The binder covers a patch of strands and loops on its target, a J domain-containing protein. The strands present a hydrophobic face with charged side chains nearby, and a neighboring loop offers phenylalanine rings.

Target sequence: MTYFTDVKEKRDLISKYRRLSLLYHPDKGGVLEKMQAINEEYNMLKHNFGKFPSDLRNVRVGNYVYVNSSTCLVTEVEEKLFVAKSLETNRVAMFAKDTGYGVFNFKIRAYAN

Starting binder, a 63-residue minibinder: MTSEELDRLVKEAIEENKKALSKEDVALIYRYLRQAKDDGDPYEEIFRRIEQFVQRKREEAAN

Modelled complex:
């Protein structure tokens, strides 16, 4: 996630996308490659943003997960792990999909529900 | 501890445990090291967490 990392809710995703489109639209001399990248990231996010996944194996970028008792935003997804950012502190950690535990911090655990 | 001392200790831990660590494991250690330094985590805590990860991988390799 590159252009929407400061977005916490879907409503703000839509608002951010509109602002980025105004800034980087080709009609205003924006860089076409940047606008295309923004569009691609938005299209990937728009259906899943702010939703909890059915389980950690099905987690997608833009989903929420619980980490201990906090809500976190999933910013990256890989084959066996995902990255989540706390909505309260902006701290980032990596989590194993199969157990939910922090890959490097066993005191934290992610949950789908 | 300095950033350079942490880097040396991490490199040593990886080399001492090469048989238990895949290339993917090593890449993940260095990714975490960079992220945790950027977040301003205490270097002693970063190393302790890396050592715990390495120890888990040793135990998995032994079973």
């Amino acid at each position: 996630m590159t252009y929407f990392t400061d977005v916490k809710e879907k409503r703000d995703l839509i608002s951010k996308y509109r602002r980025l489109s105004l800034l980087y639209h080709p009609d205003k001399g924006g860089v076409l490659e940047k606008m295309q990248a923004i569009n691609e990231e938005y299209n990937m996010l728009k259906h899943n943003f702010g939703k909890f996944p059915s389980d950690l194996r099905n987690v997608r970028v833009g989903n929420y997960v619980y980490v201990n008792s906090s809500t976190c935003l999933v910013t990256e997804v890989e084959e066996k792990l995902f990255v989540a950012k706390s909505l309260e502190t902006n701290r980032v950690a990596m989590f194993a999909k199969d157990t939910g535990y922090g890959v490097f911090n066993f005191k934290i655990r992610a949950y789908a529900n | 501890m300095t950033s350079e001392e942490l880097d040396r200790l991490v490199k040593e831990a990886i080399e001492e445990n090469k048989k238990a660590l895949s290339k993917e494991d090593v890449a993940l250690i260095y990714r975490y090291l960079r992220q945790a330094k950027d977040d301003g985590d205490p270097y002693e805590e970063i190393f302790r967490r890396i050592e715990q990860f390495v120890q888990r991988k040793r135990e998995e390799a032994a079973n």

The binder's helix 2 lies against the target's L81, V92, M94 and F104 and reaches the acidic E76 and E78. The binder's loop residue D41 pairs with the target's R91, and helix 3 meets the target loop from V103 to F106.

Every structure here is a prediction, and every binding outcome is inferred from those structures, with nothing measured. All mutations are in the binder. Each mutant is made from and compared with the current lead, initially the starting design.

## Mutant 1

Problem: Binder Y32 rests on the target's M94 and F104, and binder F53 on its V103 and F104. What does Y32N+F53Y do?

Solution: The pair is predicted to diminish binding. Y53 keeps the old contacts, but N32 reaches only F104. Binder D39 gains a hydrogen bond to the target's V92 backbone, while binder R49 comes near the like-charged target R91. Lost packing or repulsion may contribute, but the mutations cannot be judged separately.

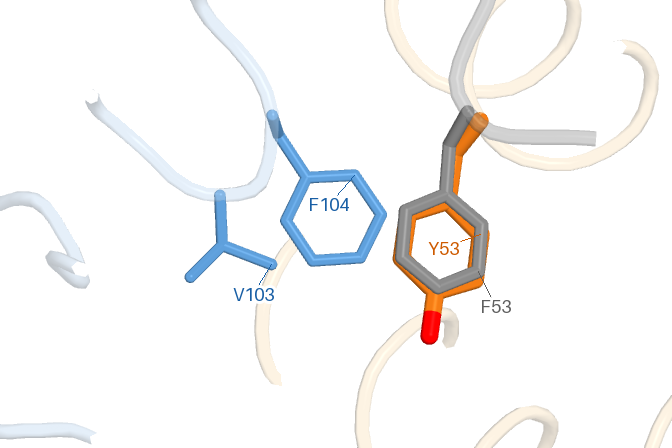
F53Y beside target V103 and F104, with the old side chain gray, the new one orange and target residues blue. Only one of the repeated predictions is pictured each time, with dashes for its possible hydrogen bonds; the text goes by what most predictions agree on, which may be fewer bonds.

## Mutant 2

Problem: In helix 3, F53 contacts the target's V103 and F104, and R56 lies against its F106. How does F53L+R56L fare?

Solution: It comes out far behind in the prediction, with no reliable placement on the target. Leucine offers neither a ring nor arginine's reach and charge, so either change could weaken the hold on the loop.

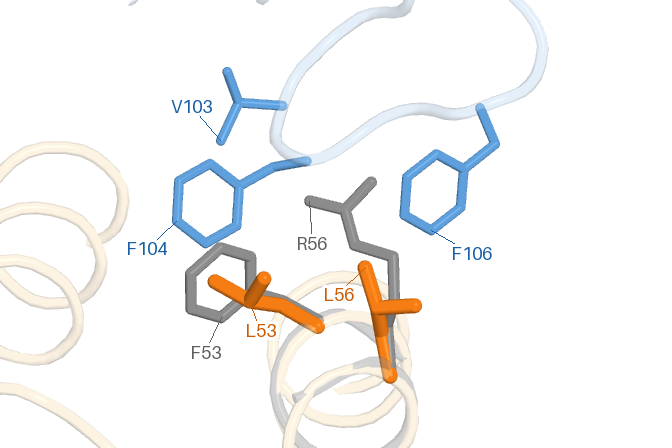
F53L+R56L laid onto the earlier design's pose, with target V103, F104 and F106.

## Mutant 3

Problem: R49, in helix 3, leans on the target's F104 and N105. What follows from R49F?

Solution: The mutation is expected to hurt badly, and the model finds no convincing complex. A rigid ring probably cannot substitute for a long, flexible side chain whose charged tip suits a partly polar site.

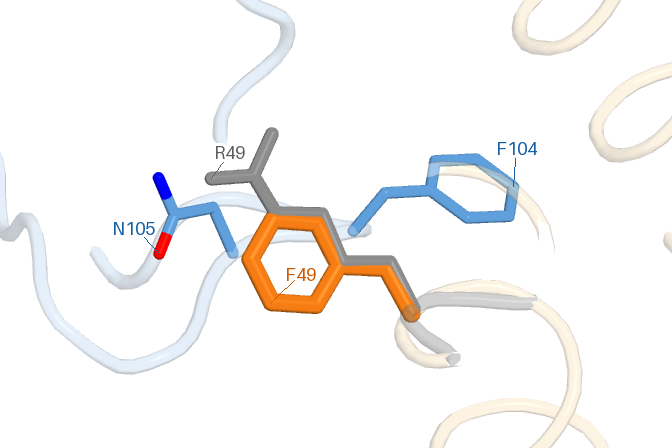
R49F laid onto the earlier design's pose, with target F104 and N105.

## Mutant 4

Problem: Y32, in helix 2, touches the target's M94 and F104. What is the effect of Y32L?

Solution: Y32L is predicted to impair binding severely, leaving the binder's position uncertain. Hydrophobicity alone seems insufficient here, and tyrosine's flat ring or polar tip may matter. The contacts do not explain why the mutant carrying N32 holds its place better.

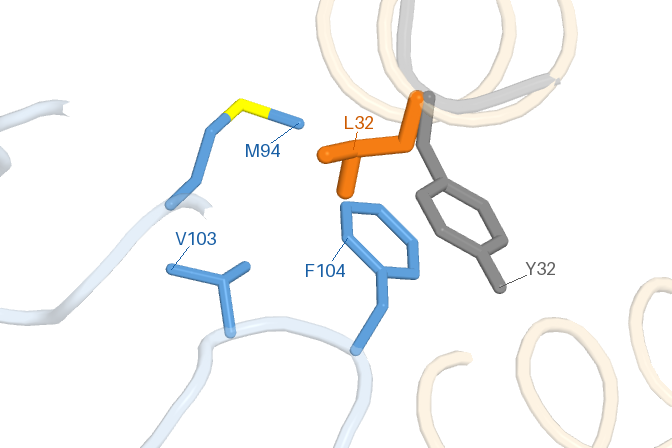
Y32L laid onto the earlier design's pose, with target M94, V103 and F104.

## Mutant 5

Problem: D39, in helix 2, only grazes the target's R91 and V92. How does D39I compare?

Solution: Predicted binding is essentially unchanged, and the current lead stays. I39 is just as marginal a contact, and binder L28 slips off the target's M94. Isoleucine apparently finds little to grip here.

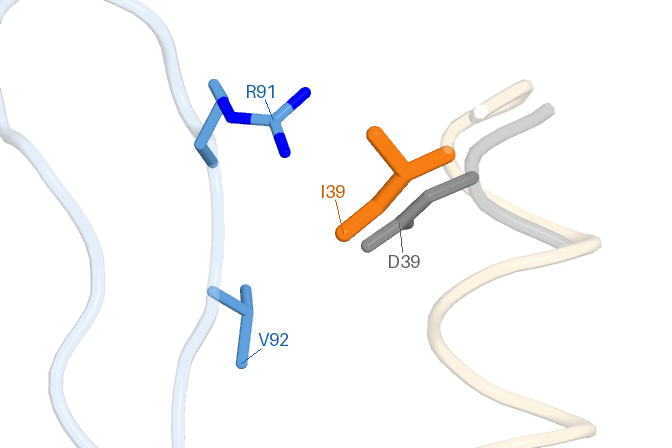
D39I beside target R91 and V92.

## Mutant 6

Problem: L28, in helix 2, nestles against the target's L81, M94 and F104. What happens with L28A?

Solution: This mutant comes out behind in the prediction. A28 retains only F104. Binder D41 also loses its salt bridge to target R91, and binder R49 leaves F104. A methyl group probably underfills this hydrophobic spot, loosening the wider interface.

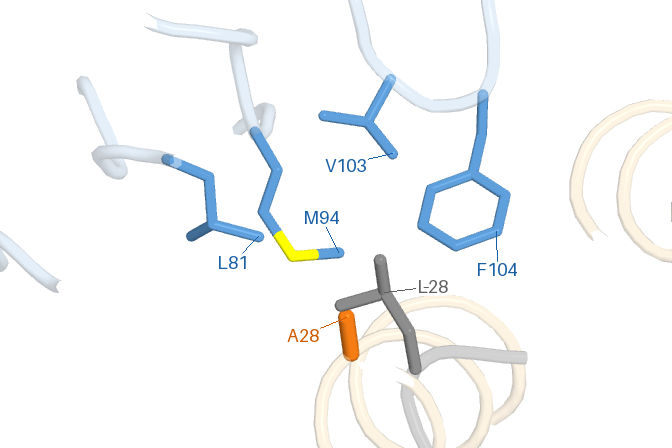
L28A beside target L81, M94, V103 and F104.

## Mutant 7

Problem: Binder Y32 meets the target's M94 and F104, while binder R56 meets its F106. What does Y32I+R56L do?

Solution: A large loss of binding is predicted, with no dependable binding arrangement. Both mutations put a shorter aliphatic group beside a target ring. The result resembles Y32L, but either mutation could be responsible.

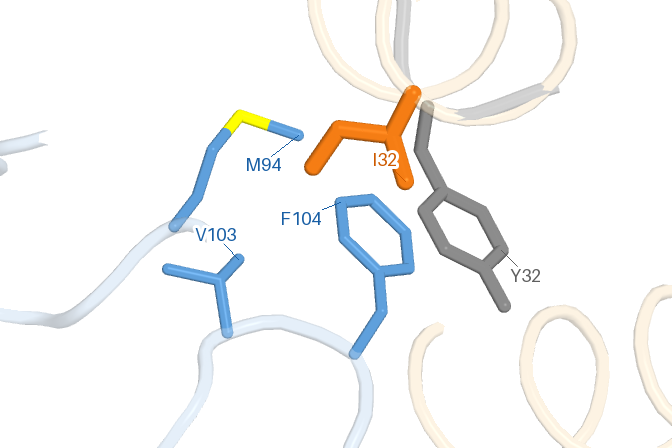
Y32I laid onto the earlier design's pose, with target M94, V103 and F104.

## Mutant 8

Problem: R31, in helix 2, forms salt bridges with the target's E76 and E78 and touches its M94. Neighboring Y32 contacts the target's M94 and F104. How does R31H+Y32F fare?

Solution: The combination is expected to hurt greatly, and the binder finds no settled position. Histidine is short and mostly neutral, so it probably cannot maintain the salt bridges. The cost of removing the Y32 hydroxyl cannot be separated out.

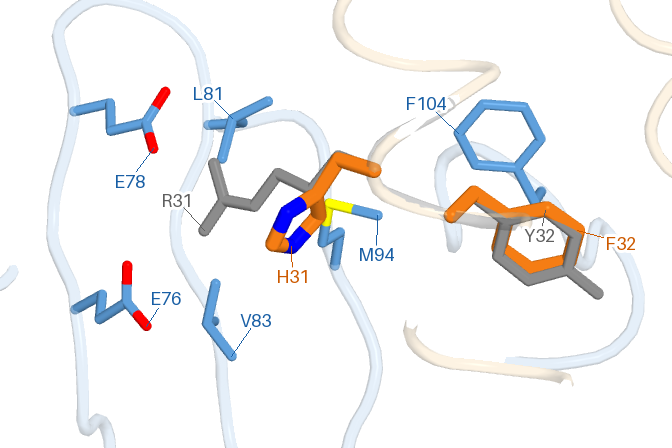
R31H+Y32F laid onto the earlier design's pose, with target E76, E78, L81, V83, M94 and F104.

## Mutant 9

Problem: Q52, in helix 3, makes no consistent contact with the target. What comes of Q52Y?

Solution: The prediction is about level, so the current lead is kept. Y52 reaches the target's F106, while binder L28 loses touch with target M94. The added ring contact may be too peripheral to count, or may be offset by that loss.

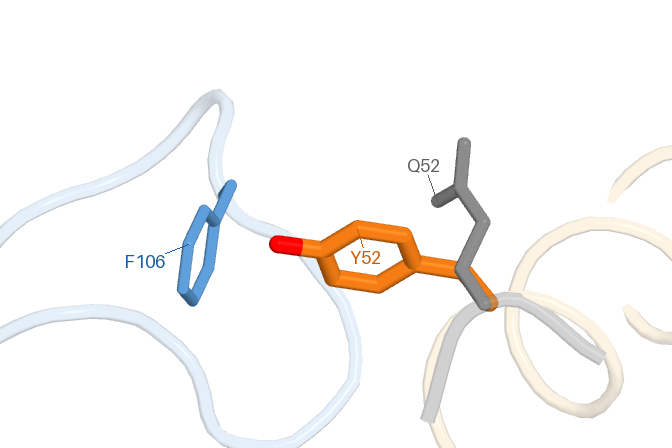
Q52Y beside target F106.

## Mutant 10

Problem: Binder Q52 has no regular partner, and binder R56 rests on the target's F106. What is the effect of Q52Y+R56V?

Solution: This pair is predicted to diminish binding sharply, and no trustworthy complex emerges. Since Q52Y alone is neutral, the comparison points to R56V. Short, branched valine probably cannot lie along F106 as arginine does, and it suits helices less well.

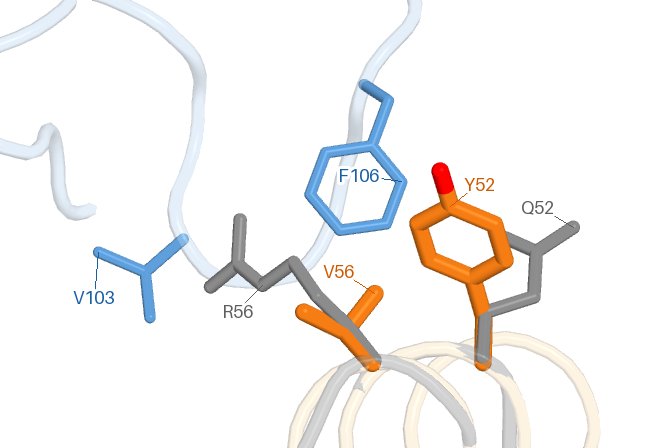
Q52Y+R56V laid onto the earlier design's pose, with target V103 and F106.

## Mutant 11

Problem: I50, in helix 3, just brushes the target's F104. What does I50H do?

Solution: I50H is expected to hurt. H50 still hardly reaches F104, but the binder sits differently on the target. Direct contacts do not explain this, though a polar ring might disturb the packing between the binder's helices.

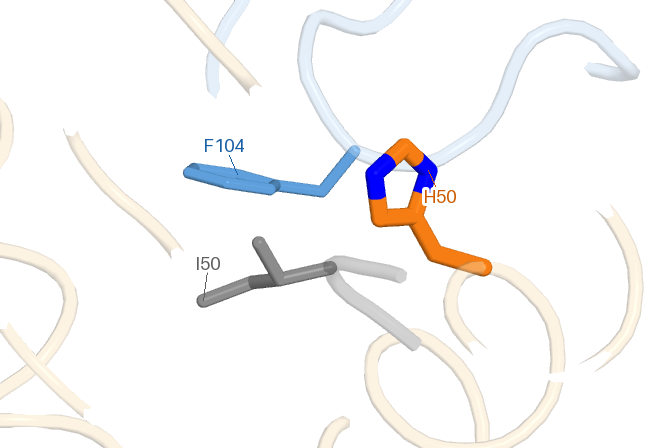
I50H beside target F104, with the old binder laid onto the new pose.

## Mutant 12

Problem: Binder R31 pairs with the target's E76 and E78 and lies against its M94. How does R31I compare?

Solution: In the prediction it falls far behind, without a credible placement. Isoleucine might still touch methionine but cannot pair with glutamates. This single mutation suggests that arginine's charge and reach are important here.

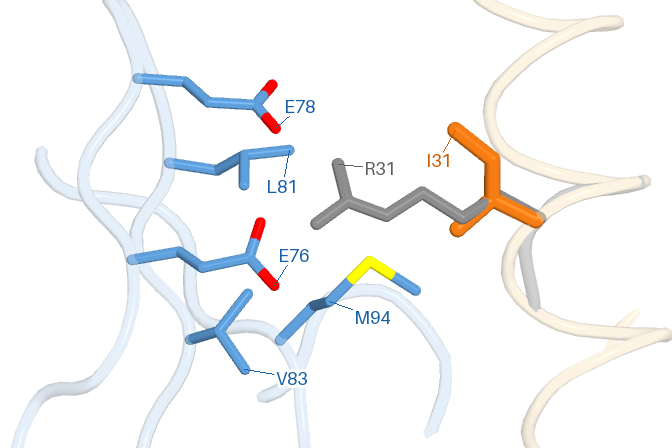
R31I laid onto the earlier design's pose, with target E76, E78, L81, V83 and M94.

## Mutant 13

Problem: Binder R49 contacts the target's F104 and N105. What happens with R49Q?

Solution: R49Q is predicted to impair binding, though less than R49F. Q49 keeps F104 but loses N105. Glutamine's flexibility and polarity probably make it a partial substitute, lacking arginine's length and charge.

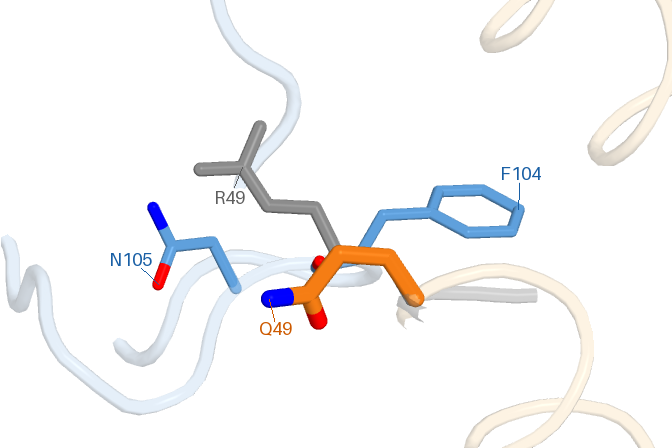
R49Q beside target F104 and N105.

## Mutant 14

Problem: Binder R31 engages the target's E76, E78 and M94, and binder Y32 its M94 and F104. What follows from R31Y+Y32W?

Solution: Predicted binding drops steeply, and the model cannot place the binder with confidence. As in the other R31 mutants, the positive charge facing the glutamates is gone. Tryptophan may also crowd the site, but its share is unknown.

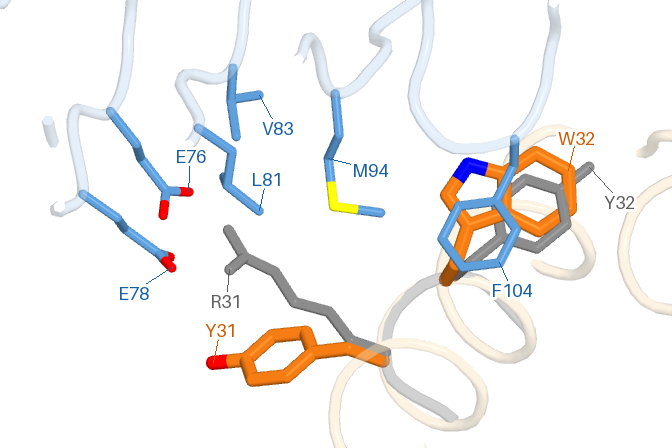
R31Y+Y32W laid onto the earlier design's pose, with target E76, E78, L81, V83, M94 and F104.

## Mutant 15

Problem: Q35, in helix 2, touches the target's V92 and hydrogen-bonds to its backbone. Binder D39 makes only glancing contact with the target's R91 and V92. How does Q35M+D39E fare?

Solution: The pair is predicted to boost binding and becomes the current lead. M35 gives up the hydrogen bond but packs against both V92 and M94. E39 lies along R91 and forms a salt bridge with it. Methionine plausibly suits the hydrophobic strand face, and glutamate reaches farther than aspartate, but neither can be credited alone.

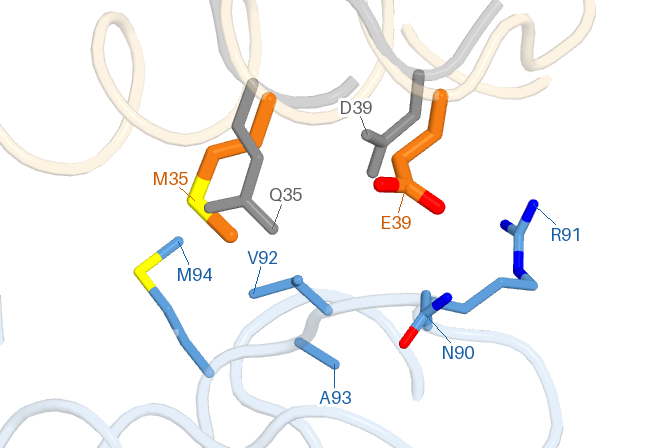
Q35M+D39E beside target N90, R91, V92, A93 and M94.

## Mutant 16

Problem: In the current lead, E39 rests against the target's R91 and forms a salt bridge with it. What does E39N do, with M35 retained?

Solution: E39N is predicted to improve binding and is carried forward. The salt bridge goes, but N39 still packs against R91, makes a hydrogen bond with it involving backbone, and bonds to the V92 backbone. Binder M35 now reaches target V83, while binder Y32 leaves target M94 and binder F53 leaves target V103. A short, neutral amide probably fits the strand's backbone better than the acids or isoleucine do.

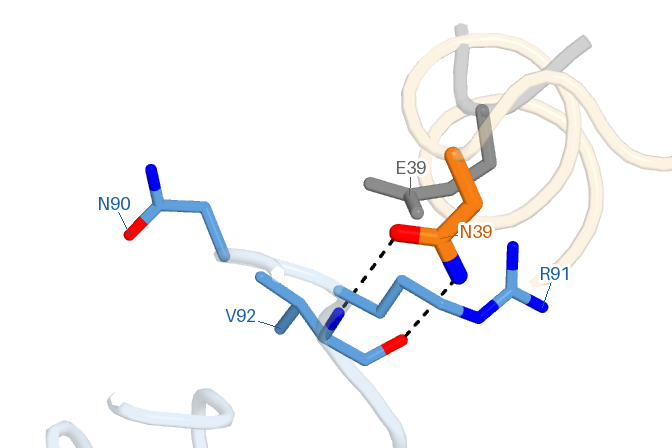
E39N beside target N90, R91 and V92.

## What this target wants

The best design is mutant 16, which carries Q35M+D39N relative to the start. It comes out far ahead of the starting design in the prediction, with a confidently modelled interface.

Final sequence: MTSEELDRLVKEAIEENKKALSKEDVALIYRYLRMAKDNGDPYEEIFRRIEQFVQRKREEAAN

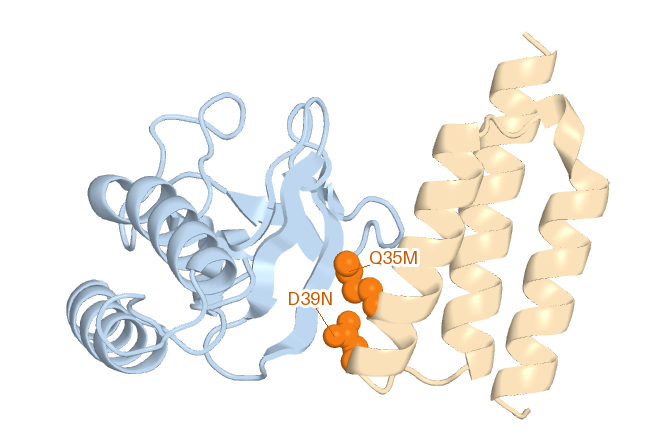
The final complex, with the target pale blue, the binder pale orange and the side chains that differ from the start as orange spheres.

On the target's strands, the predictions favor hydrophobic packing flanked by polar contacts. Binder L28 supplies bulk against L81, M94 and F104, and binder M35 spreads over V83, V92, A93 and M94, although Q35M is never tried alone. Binder R31 provides a long, positive side chain for E76 and E78. At the target's R91 and V92, the preferred partner is a small hydrogen-bonding amide, N39, with binder D41 supplying the salt bridge to R91.

On the target's loop, F104 is the hub, surrounded by the binder's L28, I29, Y32, R49 and F53. The predictions favor keeping tyrosine at 32 and arginine at 49 and 56. R49 also reaches target N105, while R56 lies on target F106 and hydrogen-bonds to the V103 backbone. The evidence for a ring at 53 is weaker, because that position never changes alone.

The predictions argue against replacing these interface arginines with rings or short hydrophobic groups, putting an aliphatic side chain at 32, shrinking L28 or placing histidine at 50. Isoleucine at 39 and tyrosine at 52 bring no predicted gain.